User: The target is a methyltransferase from Aeropyrum, with this sequence: MSDRSLEGKGAVIREKYEATCSGYDELYRAEQYEKFFVALKRVRPQGRVLDAGCGTGLLLEYMASYGSLDAVDLFTCLDYSPCMLSIARFRIGVLCGNGSCIALEGNVEKLPFGSGVFDTVYSFTVLDLVDDLWRAVKELIRVSRGPVVVSMLKRLPYKDELLAAGAQILGVTSKDVIMRIDVLRGRVD

The starting design is an 88-residue minibinder: MKKEELREILKGMNRLDLKVVLKGAKIVKALGIEDPESFFREYVEAKKDFFKRNKISPDLINKFGRFLQKSPRSDIEEHIKIIEERLK

Folding the sequences together gives this model.
Amino acid sequence: MSDRSLEGKGAVIREKYEATCSGYDELYRAEQYEKFFVALKRVRPQGRVLDAGCGTGLLLEYMASYGSLDAVDLFTCLDYSPCMLSIARFRIGVLCGNGSCIALEGNVEKLPFGSGVFDTVYSFTVLDLVDDLWRAVKELIRVSRGPVVVSMLKRLPYKDELLAAGAQILGVTSKDVIMRIDVLRGRVD
Amino acid sequence: MKKEELREILKGMNRLDLKVVLKGAKIVKALGIEDPESFFREYVEAKKDFFKRNKISPDLINKFGRFLQKSPRSDIEEHIKIIEERLK
Repeated sequence: MSDRSLEGKGAVIREKYEATCSGYDELYRAEQYEKFFVALKRVRPQGRVLDAGCGTGLLLEYMASYGSLDAVDLFTCLDYSPCMLSIARFRIGVLCGNGSCIALEGNVEKLPFGSGVFDTVYSFTVLDLVDDLWRAVKELIRVSRGPVVVSMLKRLPYKDELLAAGAQILGVTSKDVIMRIDVLRGRVD
Repeated sequence: MKKEELREILKGMNRLDLKVVLKGAKIVKALGIEDPESFFREYVEAKKDFFKRNKISPDLINKFGRFLQKSPRSDIEEHIKIIEERLK
């Protein structure tokens, strides 16, 4: 009974896979909700809303729980991870009965949308992970006709480029700076 | 010829199929979606239980998505109008 080579490794592998797809919410919901509270208090979601890099769709869960969907005409969840999107699609099916929520696989460095089609754009803890920060920033601004709100990790230096360019701080959380970057429109084109 | 191809695809659709492709086509137009085929594939997957319960055809919905992918984006409003006429 002390041989743990197969049972332990298999269980660890399954746990890691489940943590990637299903366990993420339990580990990170509170941290993500902190960002959502700060962001949505300063910029209320309205009209056509994009969650760029939505992961499992926790922003949708937050908005449904706290009444922030009242002014939303269409909620779009975009992420490059099929695993995360499978959870987001399920959440959409539960929370959005009339087809006013959609999920789409995509890359924030080349968003598969027209210019100026979203009224409110959010991207939480995505810009620290992209290959080309300014390509992603340009795409988020390009698809928006209104506010673009992002979060970036305090401990990493990448937010400093946006701040130096004039991004507006909306608030801070335990780990993130929340910024409004649509103020850079016309300066990054 | 594109109108004829669209009408042939719609011919096999029941009323709920038509409502789904109409809603989806309006979203494609509204967001300027560059890959309607992938959009409809994701749309079908997100609502697969609803589609199954209501006998909405995933194959026909995805066929419409492939048709839109091949169509010029400027034609989307005309396609929406044709679907709306069939729903009357």

Where does it sit on the target?

Model: Its second and third helices, and the loop between them, cover a hydrophobic patch that includes the target's strand residues Leu74, Ile102 and Leu104 and loop residues Pro112, Phe113, Val117 and Phe118. The target's charged Arg48, Arg89 and Glu105 border it. All structures and changes in binding here are computed, not measured.

User: Each trial is compared with the parent, the best design so far. What does Ala46Pro do in the binder's third helix?

Model: Predicted binding is much weaker. Ala46 rests against the target's Arg89, while proline keeps no steady contact. The binder shifts, and its Glu34 loses hold of the target's Pro112. Proline lacks a backbone NH and probably distorts the helix. The starting design stays the parent.

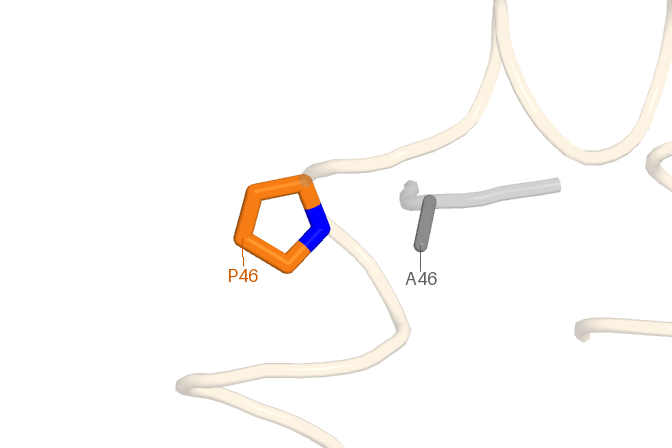
Ala46Pro, with the old binder laid onto the new pose, the old side chain gray and the new one orange; target residues, blue in close-ups, are too distant to appear. Only one of the repeated predictions is pictured each time, with dashes for its possible hydrogen bonds; the discussion ignores those that don't recur across predictions.

User: What about Glu42Gln, in the same helix?

Model: It comes out ahead in the prediction and becomes the parent. Glu42 forms a salt bridge with the target's Arg89 and touches Leu104, but lies near the negative Glu105. Neutral glutamine hydrogen-bonds to Arg89 and to the backbone of Glu105. Relief from repulsion, along with these bonds, plausibly outweighs the lost salt bridge.

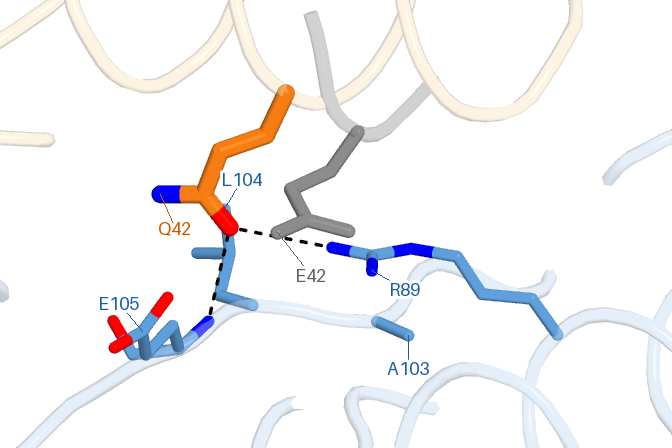
Glu42Gln with the target's Arg89, Leu104 and Glu105.

User: How does Leu31Ala, in the binder's second helix, fare?

Model: The modelled interaction gets far weaker. Leu31 nestles against the target's Leu74, Phe113 and Phe118. Alanine keeps the backbone hydrogen bond to the target's Gly114 but loses those hydrophobic contacts, probably leaving a hollow. Leucine stays.

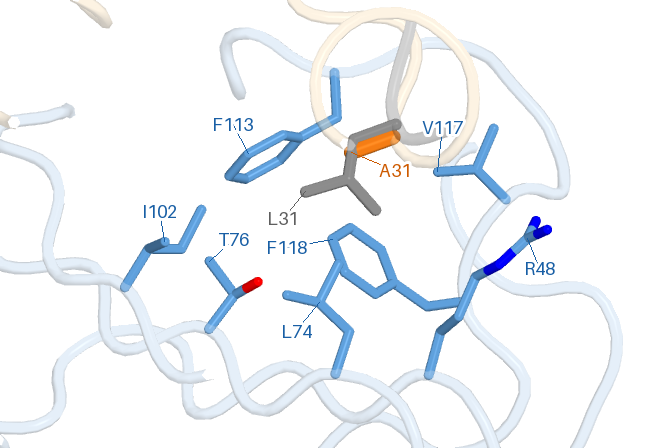
Leu31Ala with the target's Leu74, Phe113 and Phe118.

User: And Lys23Arg, also in the second helix?

Model: Predicted binding is about the same, so the parent stands. Both positive residues touch the target's Gly99 and hydrogen-bond to its backbone, so arginine seems to add nothing.

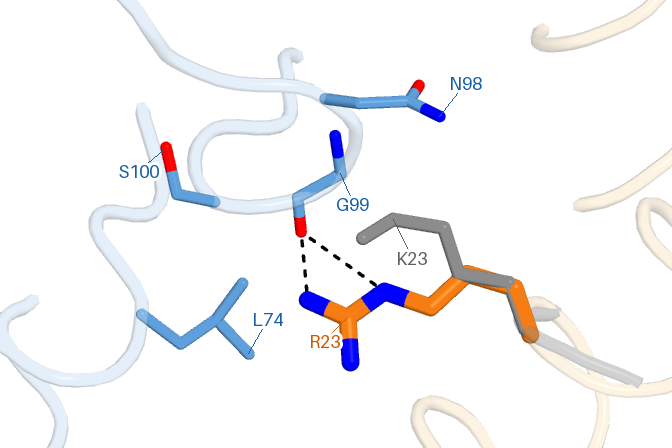
Lys23Arg with the target's Asn98, Gly99 and Ser100.

User: What happens with Leu31Phe?

Model: The predicted effect is strongly negative, and the replacement is dropped. Leucine fits against the target's Leu74, Phe113 and Phe118, but with phenylalanine the binder cannot be placed reliably. The rigid ring may be too bulky, though there are no new contacts to confirm that.

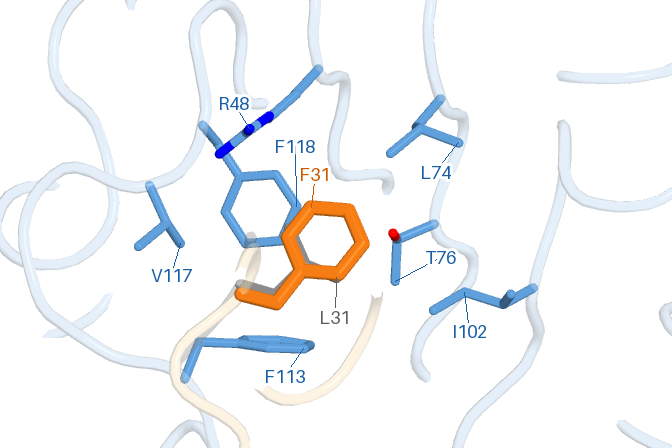
Leu31Phe with the target's Leu74, Phe113 and Phe118.

User: What does Ala46Phe do?

Model: It comes out about level in the prediction and is not kept. Like alanine, phenylalanine leans on the target's Arg89. There is apparently room for the ring, but it finds no additional partner.

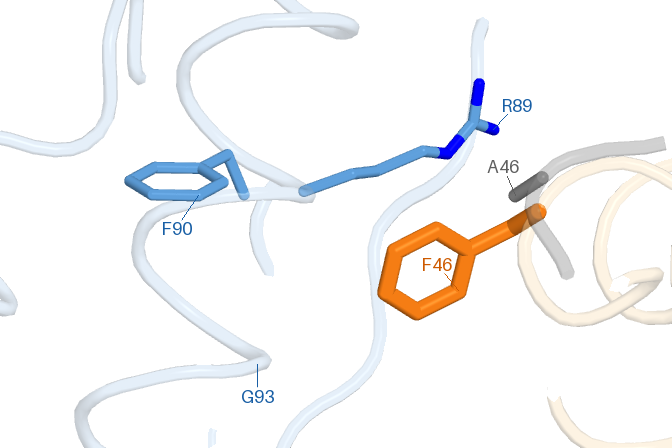
Ala46Phe with the target's Arg89, Phe90 and Gly93.

User: How about Ile33Met, in the binder's connecting loop?

Model: It is predicted to be harmless, with no real gain, so isoleucine stays. Either side chain lies against the target's Phe113, which suggests that this contact accepts both branched and unbranched hydrophobic shapes.

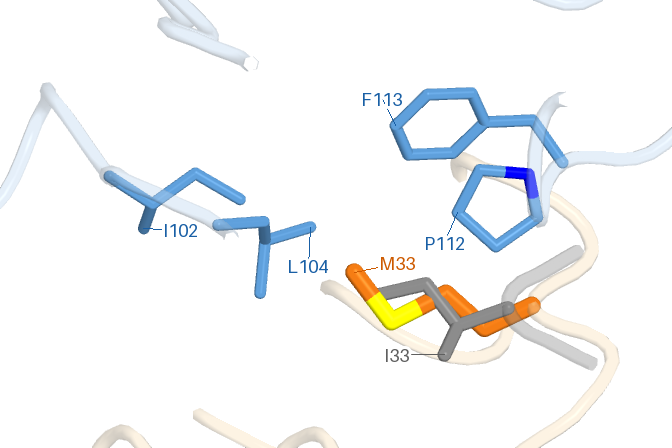
Ile33Met with the target's Ile102, Leu104, Pro112 and Phe113.

User: What is the result of Leu31His?

Model: Predicted binding is far weaker, and the parent is unchanged. Leucine's fit against the target's Leu74, Phe113 and Phe118 gives way to an uncertain placement of the binder. A polar ring presumably suits this oily patch poorly. Together with alanine and phenylalanine, it suggests that both shape and hydrophobicity matter here.

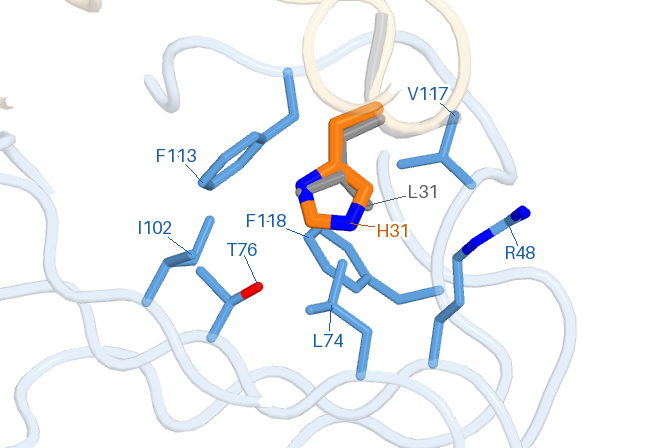
Leu31His with the target's Leu74, Phe113 and Phe118.

User: And the replacement Ala46Gln?

Model: The modelled interaction gets stronger. Alanine touches only the target's Arg89, whereas glutamine also reaches Ile92 and Ile102 and hydrogen-bonds to the backbone of Cys101 and Ala103. An amide can both donate and accept hydrogen bonds, which probably lets it engage this strand as phenylalanine cannot. Nearby, the binder's Gln42 gains contact with the target's Leu104, and its Tyr43 with Ile102. The new parent carries Glu42Gln and Ala46Gln.

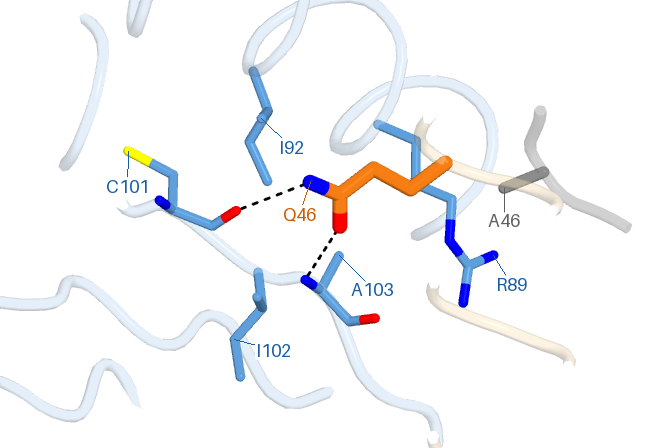
Ala46Gln with the target's Arg89, Ile92, Cys101, Ile102 and Ala103.

User: What does Tyr43Trp do in the third helix?

Model: The predicted effect is roughly neutral, so tyrosine stays. Tyrosine sits against the target's Ile102, which tryptophan only grazes. The binder's Phe39 picks up contact with Ile102, perhaps making up the difference.

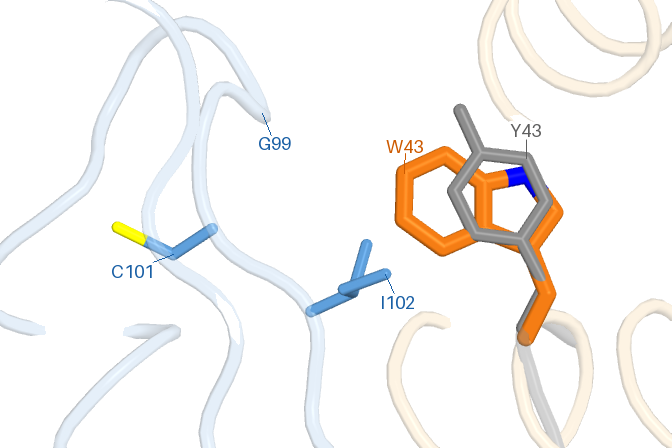
Tyr43Trp with the target's Gly99, Cys101 and Ile102.

User: How does the trial of Gln42Val go?

Model: It comes out far behind in the prediction and is discarded. Glutamine hydrogen-bonds to the target's Arg89 and Glu105 backbone, while valine merely brushes Arg89, Ala103 and Leu104. The binder's Ile27 and Tyr43 also lose their respective contacts with the target's Leu74 and Ile102. Valine seems too short, and its side chain cannot form hydrogen bonds.

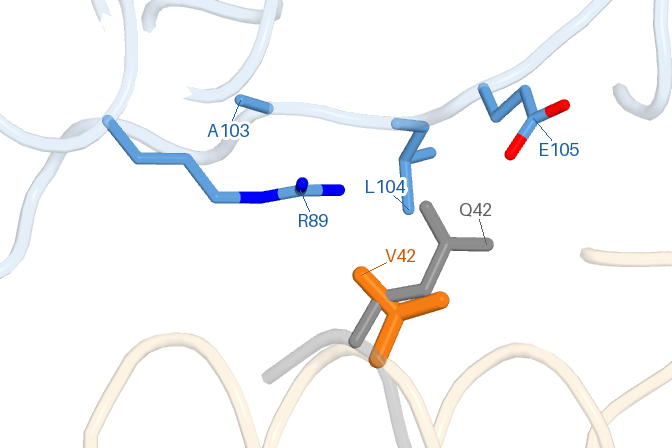
Gln42Val with the target's Arg89, Ala103, Leu104 and Glu105.

User: What about Glu34Asp, in the connecting loop?

Model: The modelled interaction holds steady, and the parent stands. Both residues touch the target's Pro112 and form a backbone-to-backbone hydrogen bond with it, which probably explains why a shorter side chain matters little.

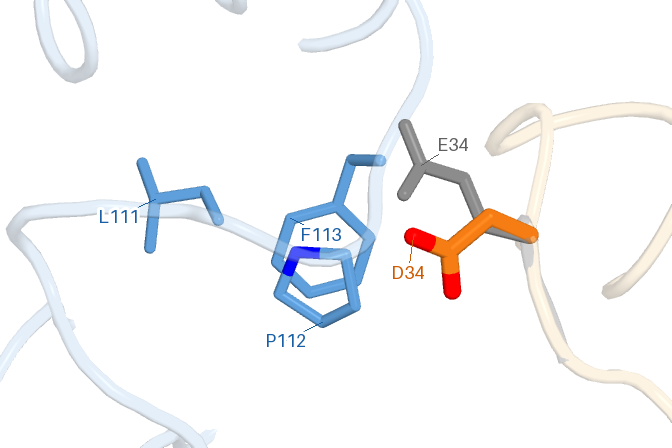
Glu34Asp with the target's Leu111, Pro112 and Phe113.

User: And Gly32Asn, in that same loop?

Model: Predicted binding is essentially unchanged, so glycine stays. Asparagine preserves glycine's backbone hydrogen bond with the target's Gly114 and also settles against that residue, without evident benefit. Asparagine often tolerates backbone shapes typical of glycine, which may explain the fit.

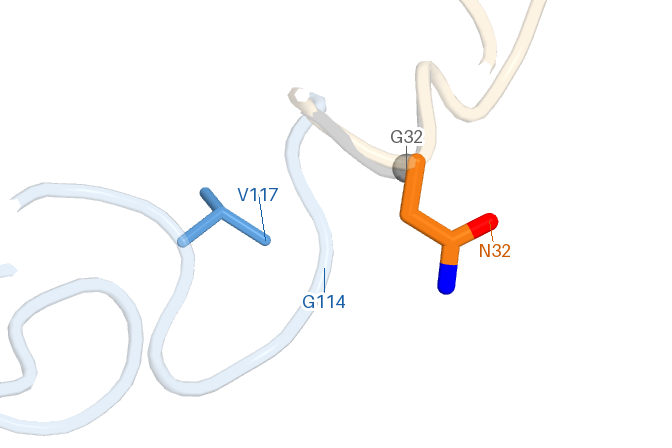
Gly32Asn with the target's Gly114 and Val117.

User: What happens with Gln46Lys?

Model: It is predicted to be very harmful, and glutamine is retained. Lysine still touches the target's Arg89, but loses the contacts with Ile92 and Ile102 and the hydrogen bonds to Cys101 and Ala103. It also puts a positive charge beside Arg89, so repulsion likely compounds the loss.

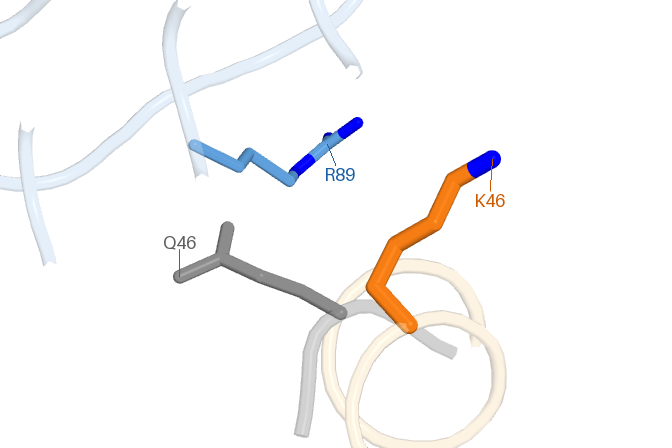
Gln46Lys with the target's Arg89, the old binder laid onto the new pose.

User: What does Asp75Ala do in the binder's fifth helix?

Model: It makes no appreciable difference in the prediction and is not carried forward. Neither residue has a lasting contact with the target, consistent with a position outside the interface.

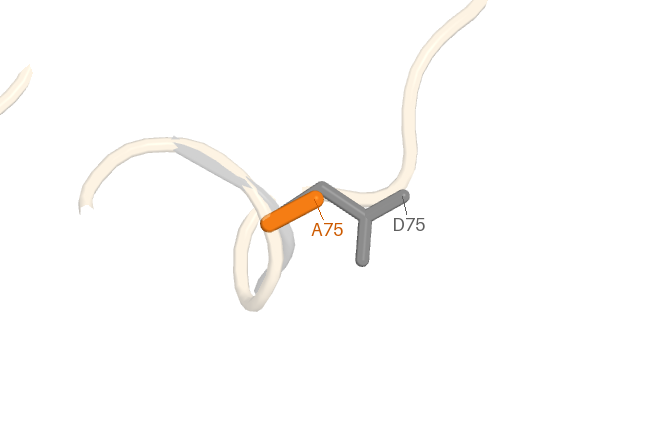
Asp75Ala, with no target residue near enough to be drawn.

User: How does Phe39Val, in the third helix, fare?

Model: Predicted binding is weaker, so phenylalanine stays. Both residues touch the target's Leu104, but with valine the binder's Tyr43 loses contact with the target's Ile102, and its Gln46 loses the hydrogen bonds to Cys101 and Ala103. The larger ring may hold the helix where those neighbours can reach the strand.

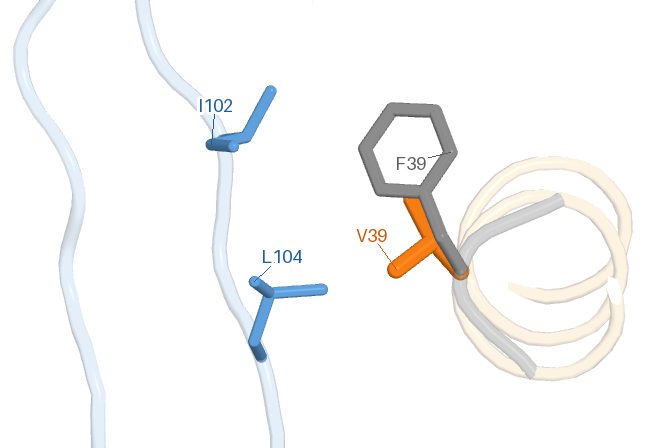
Phe39Val with the target's Ile102 and Leu104.

User: Which design is best overall?

Model: The one carrying Glu42Gln and Ala46Gln comes out far ahead of the start in the prediction, with a confidently modelled interface. Its sequence is: MKKEELREILKGMNRLDLKVVLKGAKIVKALGIEDPESFFRQYVEQKKDFFKRNKISPDLINKFGRFLQKSPRSDIEEHIKIIEERLK

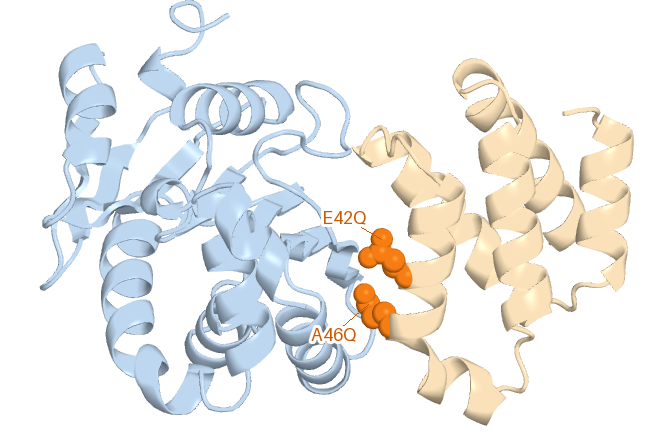
The whole final complex, with the target pale blue, the binder pale orange and the side chains from Glu42Gln and Ala46Gln as orange spheres.

User: What does this target want from a binder?

Model: The predictions favor leucine at binder position 31, seated against the target's Leu74, Phe113, Val117 and Phe118. They also favor long, neutral amides at binder positions 42 and 46, where glutamines lie beside the target's Arg89 and hydrogen-bond to its strand backbone. The binder's Phe39 appears to support that arrangement, while its Ile27 and Tyr43 cover the target's Ile102. Binder positions 32 to 34 supply backbone hydrogen bonds and hydrophobic contact, and tolerate the modest replacements tried.

The predictions argue against alanine, phenylalanine or histidine at 31, valine at 39 or 42, and proline at 46. They also disfavor placing like charges together, as with glutamate at 42 near the target's Glu105, or lysine at 46 near its Arg89.